# Fitting a minibinder to an archaeal AbrB-family protein

An arginine stands beside a lysine in one loop of this target, an archaeal AbrB/MazE/SpoVT family DNA-binding domain-containing protein. Around them lie more lysines, small polar residues and nonpolar patches. The binder is a helical miniprotein of 92 residues. Every structure and outcome here is computed, not measured.

Target sequence: MPQLVKGGKHVYGWSKVGQTGTVAVPDEALKDYNLKPPSKVILMTASKRSGGFAITTPSLLRNSKLSVILDKMPRLAEFQLPEGEPVKMATKTYCWVKLNSNKTFNVPLETLNKYGVNAGDQLLLVRGSGLALAFIVKGSLIEEARKHVSLPTFN

Starting binder: MSDKKELEEKAKKLLSELFKQYAEDKKGDGEDDKYFQLLVYILERVFDMEIEGEIDKEEVRSMIKELEKYAKHFDPKIVNFLIRLLEKLLKQ

The predicted pose of the binder on its target:
């Protein structure tokens, strides 16, 4: 199946948020971000333009400009907060969740709402960089992706 | 190529040391970490632009001005690196 690519971005497809906040990650994205379920991921607020959230890991963040944020949030960085508990720093909300062996993670609906995401929402999965996998809800890429009926939906 | 990666690794280490020193110096006075919040804000916005693959040049210029305004509160090496990083985004 051809993949939508625009401006250096790679679109994997859609992920539909389950009734209890379950979100699937496709194999191609797992490989691209070196995510090896079962594991743990950090969520962070995506940009205002896209809405939604992105997932990353302490390993990916340590190789980025954002590594210093982990020093300010050691309980998040060491996964010592309750799973799914939101922590705010500057403009973004962070949490961590388990990435299960079935390649899904579950976010409490209350926490998902802080990312502008509700149960049943369709999230577009986008790679703009190797630092975080984005799950976006709005913007021009969403409008373009809706025209591509061949894009897969992951559950 | 290798020089670019080496510079980024040095900057990452300097930023990490700055944040540790800033947090240590400001223990018991959380209200003075607004300068730390500026650095976090700048990094969060750069990260957003990298994720989206789109650069908001007016916001980048605003971040440069804000960083210059408060430059005296940071190690000059950190300020110079961040300004150069932001200026590279303007040239894309």
């Amino acid at each position: 199946m051809p993949q939508l690519v625009k401006g250096g971005k790679h679109v994997y497809g859609w992920s539909k948020v389950g009734q209890t906040g379950t979100v699937a990650v496709p194999d191609e994205a797992l490989k691209d971000y070196n995510l090896k379920p079962p594991s743990k991921v950090i969520l962070m607020t995506a940009s205002k333009r896209s809405g939604g959230f992105a997932i990353t890991t302490p390993s990916l963040l340590r190789n980025s400009k954002l590594s210093v944020i982990l020093d300010k949030m050691p309980r998040l960085a060491e996964f010592q907060l309750p799973e799914g508990e939101p922590v705010k720093m500057a403009t973004k909300t962070y949490c961590w969740v388990k990435l299960n062996s079935n390649k899904t993670f579950n976010v409490p609906l209350e926490t998902l709402n802080k990312y502008g995401v509700n149960a049943g929402d369709q999230l577009l999965l986008v790679r703009g960089s190797g630092l975080a996998l984005a799950f976006i809800v709005k913007g021009s890429l969403i409008e373009e992706a809706r025209k591509h009926v061949s894009l897969p939906t992951f559950n | 190529m290798s020089d670019k990666k080496e510079l980024e690794e040095k900057a990452k280490k300097l930023l990490s040391e700055l944040f540790k020193q800033y947090a240590e110096d400001k223990k018991g006075d959380g209200e003075d970490d607004k300068y730390f919040q500026l650095l976090v804000y700048i990094l969060e916005r750069v990260f957003d632009m990298e994720i989206e693959g789109e650069i908001d040049k007016e916001e980048v210029r605003s971040m440069i001005k804000e960083l210059e305004k408060y430059a005296k509160h940071f190690d000059p090496k950190i300020v110079n690196f961040l300004i150069r990083l932001l200026e590279k985004l303007l040239k894309q």

Each trial makes substitutions in the reference, the best binder so far, and is compared with it.

## The second helix

Does E to W at position 44 strengthen or weaken the predicted complex? It weakens it. The glutamate hydrogen-bonds to the target's T91 and Y94 and rests against K92. With tryptophan, no reliable pose emerges, perhaps because a bulky ring cannot reproduce those polar contacts.

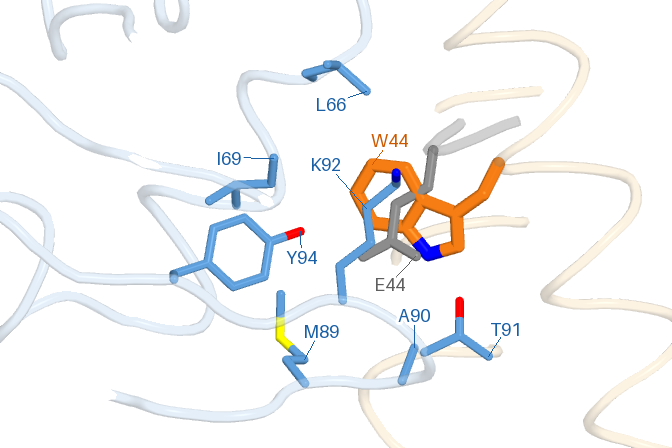
E to W at position 44 near the target's T91, K92 and Y94, with the old side chain gray, the new one orange and target residues blue. Only one of the repeated predictions is pictured each time, with dashes for its possible hydrogen bonds; a bond that most other predictions lack is treated as absent in the text.

Is predicted binding increased, decreased or unchanged by S to F at position 16, V to P at 40 and E to R at 52? Decreased. Originally, the serine grazes the target's V68, the valine packs against I69 and A90, and the glutamate hydrogen-bonds to S47. The variant's placement is uncertain. Proline may disrupt the helix, but no single substitution can be blamed.

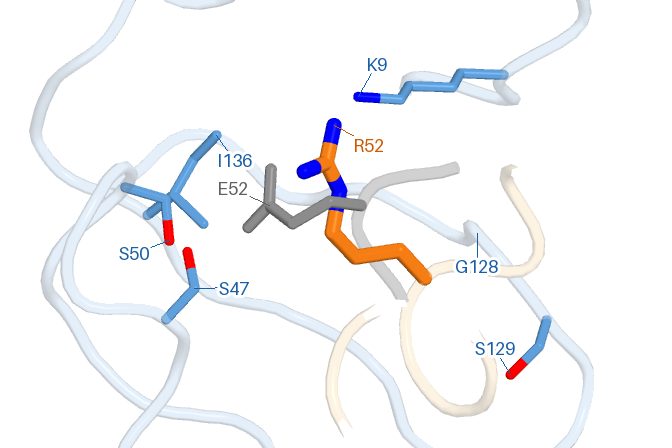
E to R at position 52 near the target's K9, S47 and S50.

Is R to Y at position 45 likely to harm binding? Yes, the prediction is worse. The arginine only brushes the target's S47, so its contacts do not explain why the tyrosine variant docks unconvincingly.

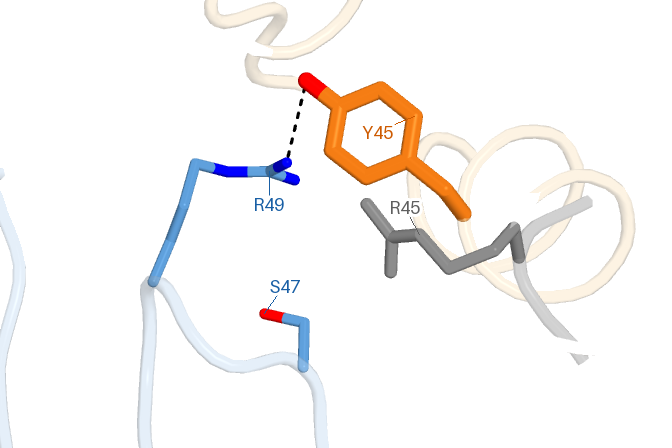
R to Y at position 45 near the target's S47 and R49.

## Both helices along the target's surface

Will the target be bound less tightly after K to S at position 20? No, more tightly, by prediction. The lysine has no lasting contact, whereas serine hydrogen-bonds to the target's K72. Removing a positive charge may ease the approach, and binder F19 and Y22 gain packing on the target's M89 and A90. This becomes the reference.

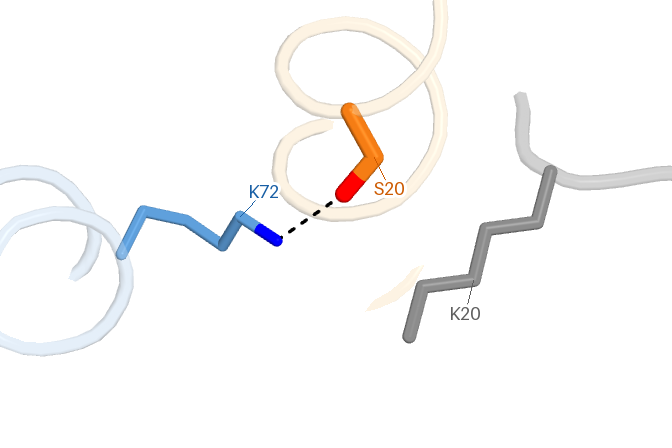
K to S at position 20 beside the target's K72, with the old binder laid onto the new pose.

Suppose we introduce E to Q at position 44: is binding predicted to drop? Yes, sharply. Glutamate hydrogen-bonds to the target's T91 beside K92, while glutamine yields no dependable pose. Their shapes are similar, so the negative charge probably matters.

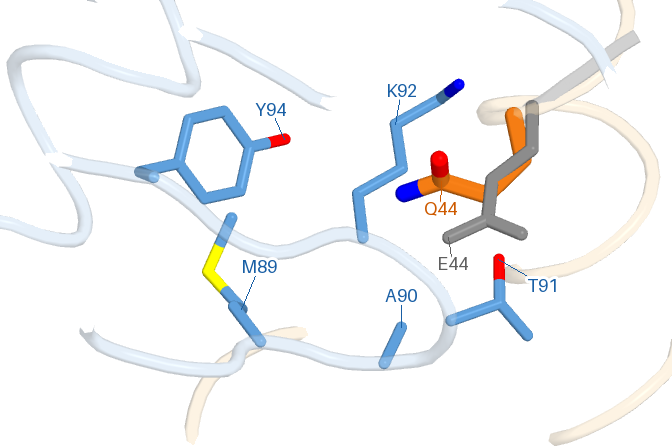
E to Q at position 44 near the target's T91 and K92.

Does E to Q at position 52 strengthen or weaken the modelled complex? It weakens it greatly. Glutamate hydrogen-bonds to the target's S47, and the glutamine variant cannot be placed reliably. An amide can hydrogen-bond too, so this contact does not explain the loss.

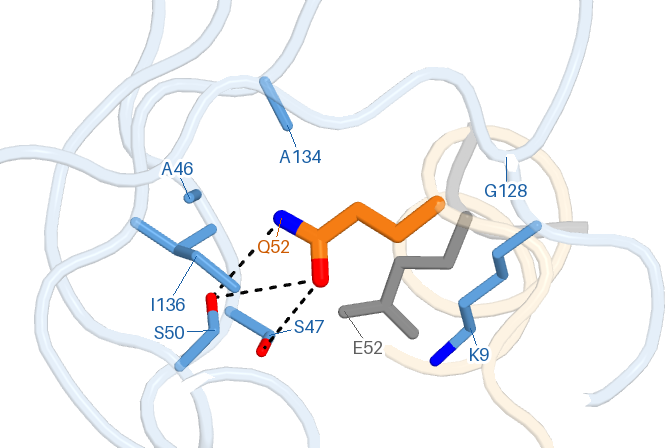
E to Q at position 52 near the target's K9, A46 and S47.

Does F to Y at position 19 raise, lower or preserve predicted binding? It raises it. Tyrosine keeps phenylalanine's packing against the target's K72, M89 and A90 and adds V68. A ring with a polar tip plausibly suits this partly charged patch, although binder E44 loses some contact with the target's T91. The tyrosine is kept.

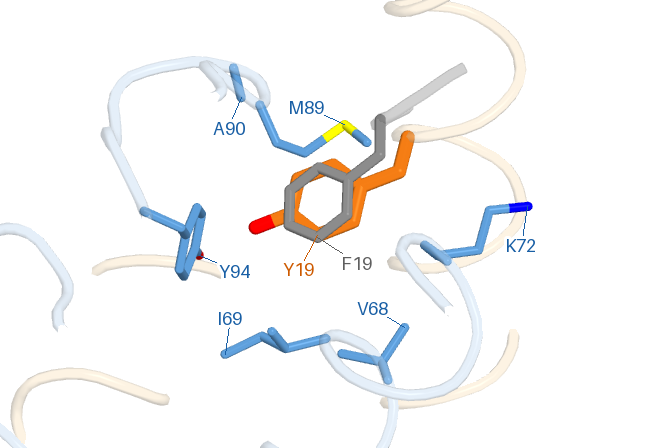
F to Y at position 19 among the target's V68, K72, M89 and A90.

## Around the target's basic loop

Is R to D at position 45 likely to be harmful? No, it is predicted to help. In this reference, arginine sits near the target's R49, positive against positive. Aspartate forms a salt bridge there, apparently turning repulsion into attraction, though binder D56 gives up its own bridge to that arginine. The aspartate carries forward.

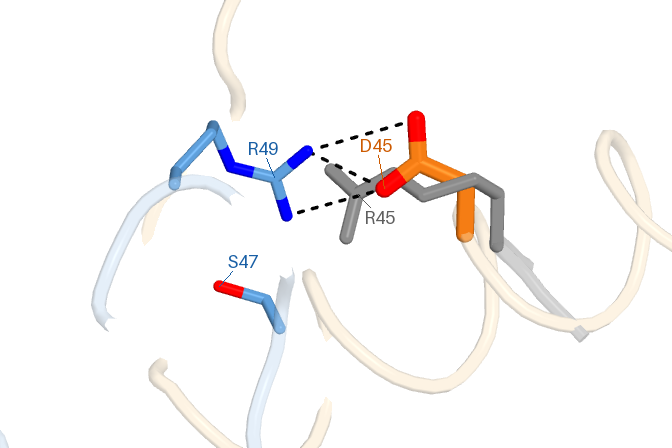
R to D at position 45 near the target's S47 and R49.

Will the hold be looser after Y to V at position 41, G to N at 53 and E to D at 54? No, the model makes it tighter. Valine gives up tyrosine's packing on the target's K48, which now pairs with binder D45. Where glycine made glancing contact, asparagine hydrogen-bonds to the backbone of the target's G7 and G8. Aspartate retains the salt bridge to K9. Credit cannot be divided, and all three join the reference.

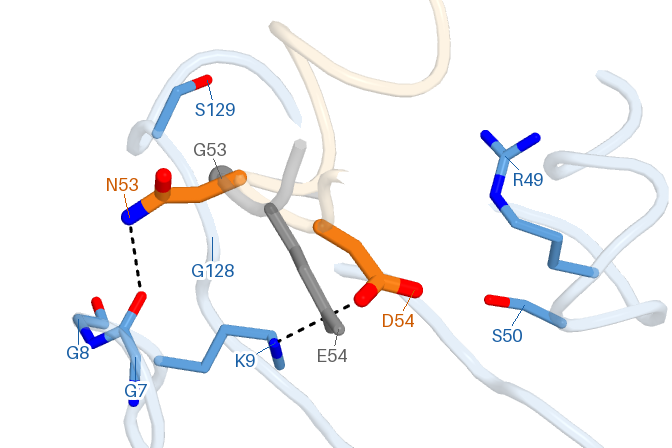
G to N at position 53 and E to D at 54 near the target's G7, G8 and K9.

With E to R at position 52 alone, is binding predicted to fall? Yes, steeply. Glutamate hydrogen-bonds to the target's S47 and S50. Arginine still reaches S47 but brings positive charge near R49, a likely repulsion. Salt bridges to the target's K9 and K48 also disappear.

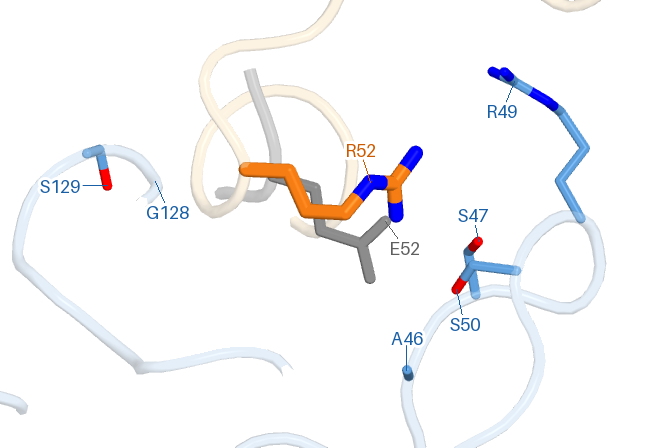
E to R at position 52 near the target's S47, R49 and S50.

Does E to I at position 59 strengthen or weaken the computed complex? It weakens it severely. From the third helix, glutamate forms salt bridges with the target's K48 and R49. Isoleucine cannot, which may be why no trustworthy pose remains.

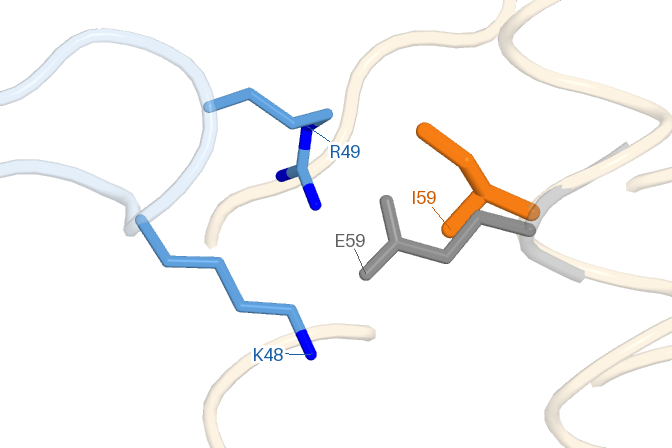
E to I at position 59 near the target's K48 and R49, with the variant laid onto the earlier design's pose.

Is predicted binding higher, lower or level after M to F at position 49? Much lower. Methionine packs against the target's R49, while phenylalanine makes no lasting contact. A flexible chain may follow that arginine better than a rigid ring can.

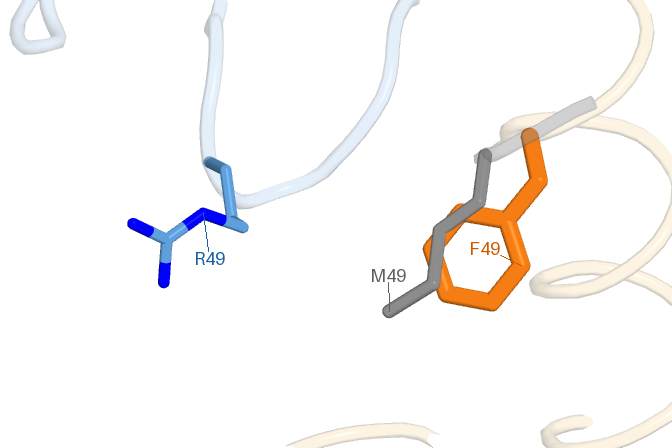
M to F at position 49 beside the target's R49.

## The first helix and the turn after the second

Are Y to D at position 22, E to L at 50 and D to E at 54 likely to be harmful together? Yes, the predicted loss is large. Aspartate scarcely reaches the target's A90, where tyrosine packs, and leucine touches K65 without glutamate's salt bridge. Position 54 keeps its bridge to the target's K9. The first two substitutions are therefore suspects, but neither is isolated.

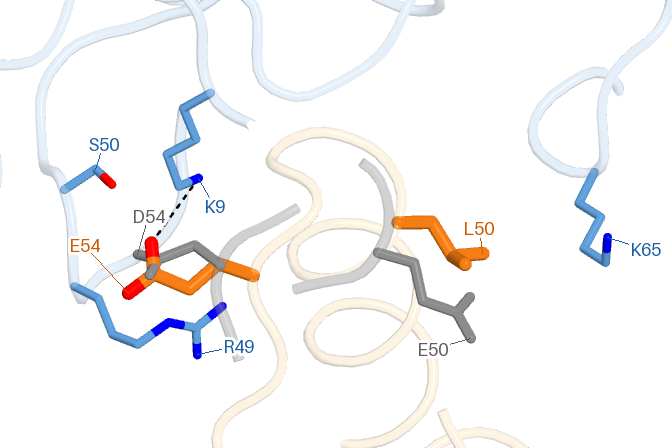
D to E at position 54 and E to L at 50 near the target's K9, R49 and K65.

Will the target be held less tightly after E to D at position 8 and E to F at 52? No, tighter binding is predicted. At position 8, a faint touch on the target's K65 becomes a salt bridge. At 52, hydrogen bonds give way to packing against the target's A46, S47, A54 and A134, whose small side chains seem to leave room for a ring. Either substitution could drive the gain, and both are kept.

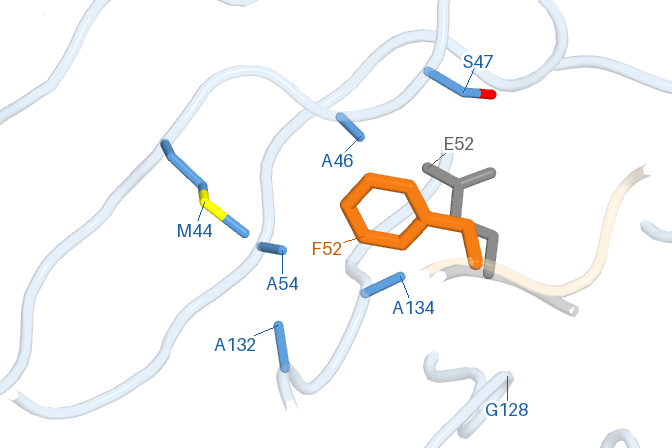
E to F at position 52 among the target's A46, S47, A54 and A134.

If we make D to Y at position 54, is binding expected to drop? Yes, it is. Aspartate now hydrogen-bonds to the target's S47 and forms a salt bridge with R49. Tyrosine trades these for packing on K9 and R49 and a hydrogen bond to S140, apparently a poor exchange. Binder F52 and N53 also lose contacts.

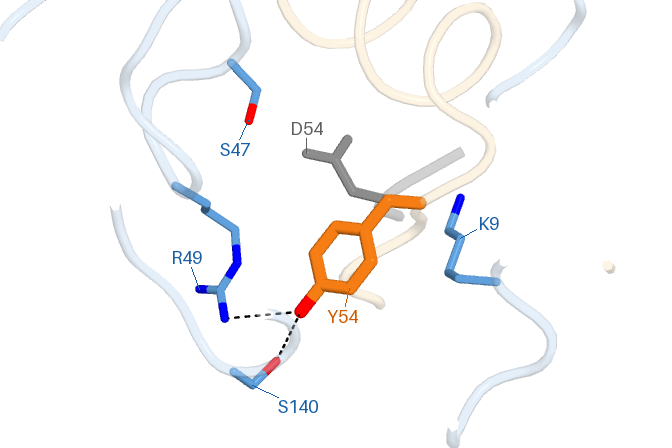
D to Y at position 54 near the target's K9, S47, R49 and S140.

Do A to S at position 11, G to N at 28 and F to E at 52 strengthen or weaken the predicted complex? They weaken it greatly, leaving the pose unresolved. Only the phenylalanine has steady target contacts beforehand, so losing its packing is a plausible but unproven cause.

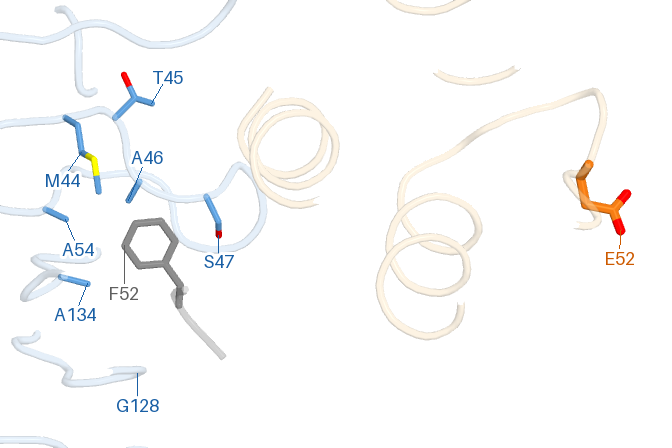
F to E at position 52 near the target's A46, A54 and A134, with the variant laid onto the earlier design's pose.

Does A to S at position 11 alone increase, decrease or preserve predicted binding? It leaves it about the same. Alanine has no steady contact, and serine merely grazes the target's K65. This points to positions 28 or 52 in the preceding trial. The reference stands.

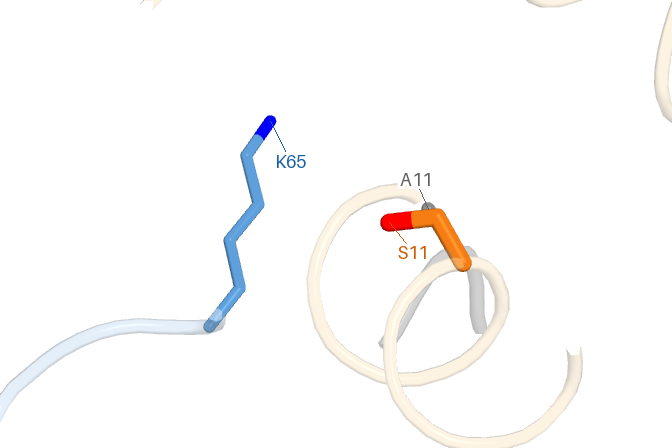
A to S at position 11 near the target's K65.

## What the target wants

The best design, predicted to bind far better than the start and with a confident interface, is: MSDKKELDEKAKKLLSELYSQYAEDKKGDGEDDKYFQLLVVILEDVFDMEIFNDIDKEEVRSMIKELEKYAKHFDPKIVNFLIRLLEKLLKQ

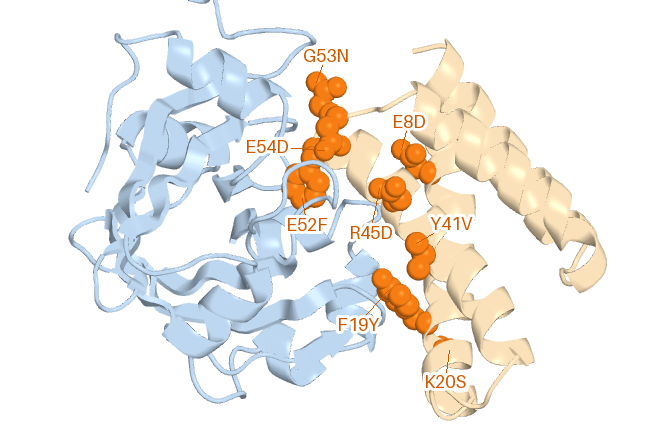
The whole final complex, with the target pale blue, the binder pale orange and side chains that differ from the start as orange spheres.

The predictions favor acidic side chains facing this positive surface. Binder D45, D54 and E59 gather around the target's R49, while binder D8 and E50 pair with its K65, and binder D48 with its K92. Position 44 prefers glutamate against the target's T91.

They also favor well-fitted packing: tyrosine at 19 against the target's V68, K72, M89 and A90, and flexible methionine at 49. Phenylalanine at 52 suits an alanine-lined patch, though it arrives with a companion substitution. Binder Y22, F47 and I51 add packing, while S20 and N53 supply hydrogen bonds.

The modelled outcomes argue against arginine at 45 or 52, glutamine at 44 or 52, isoleucine at 59, and aromatic rings at 44, 45, 49 or 54.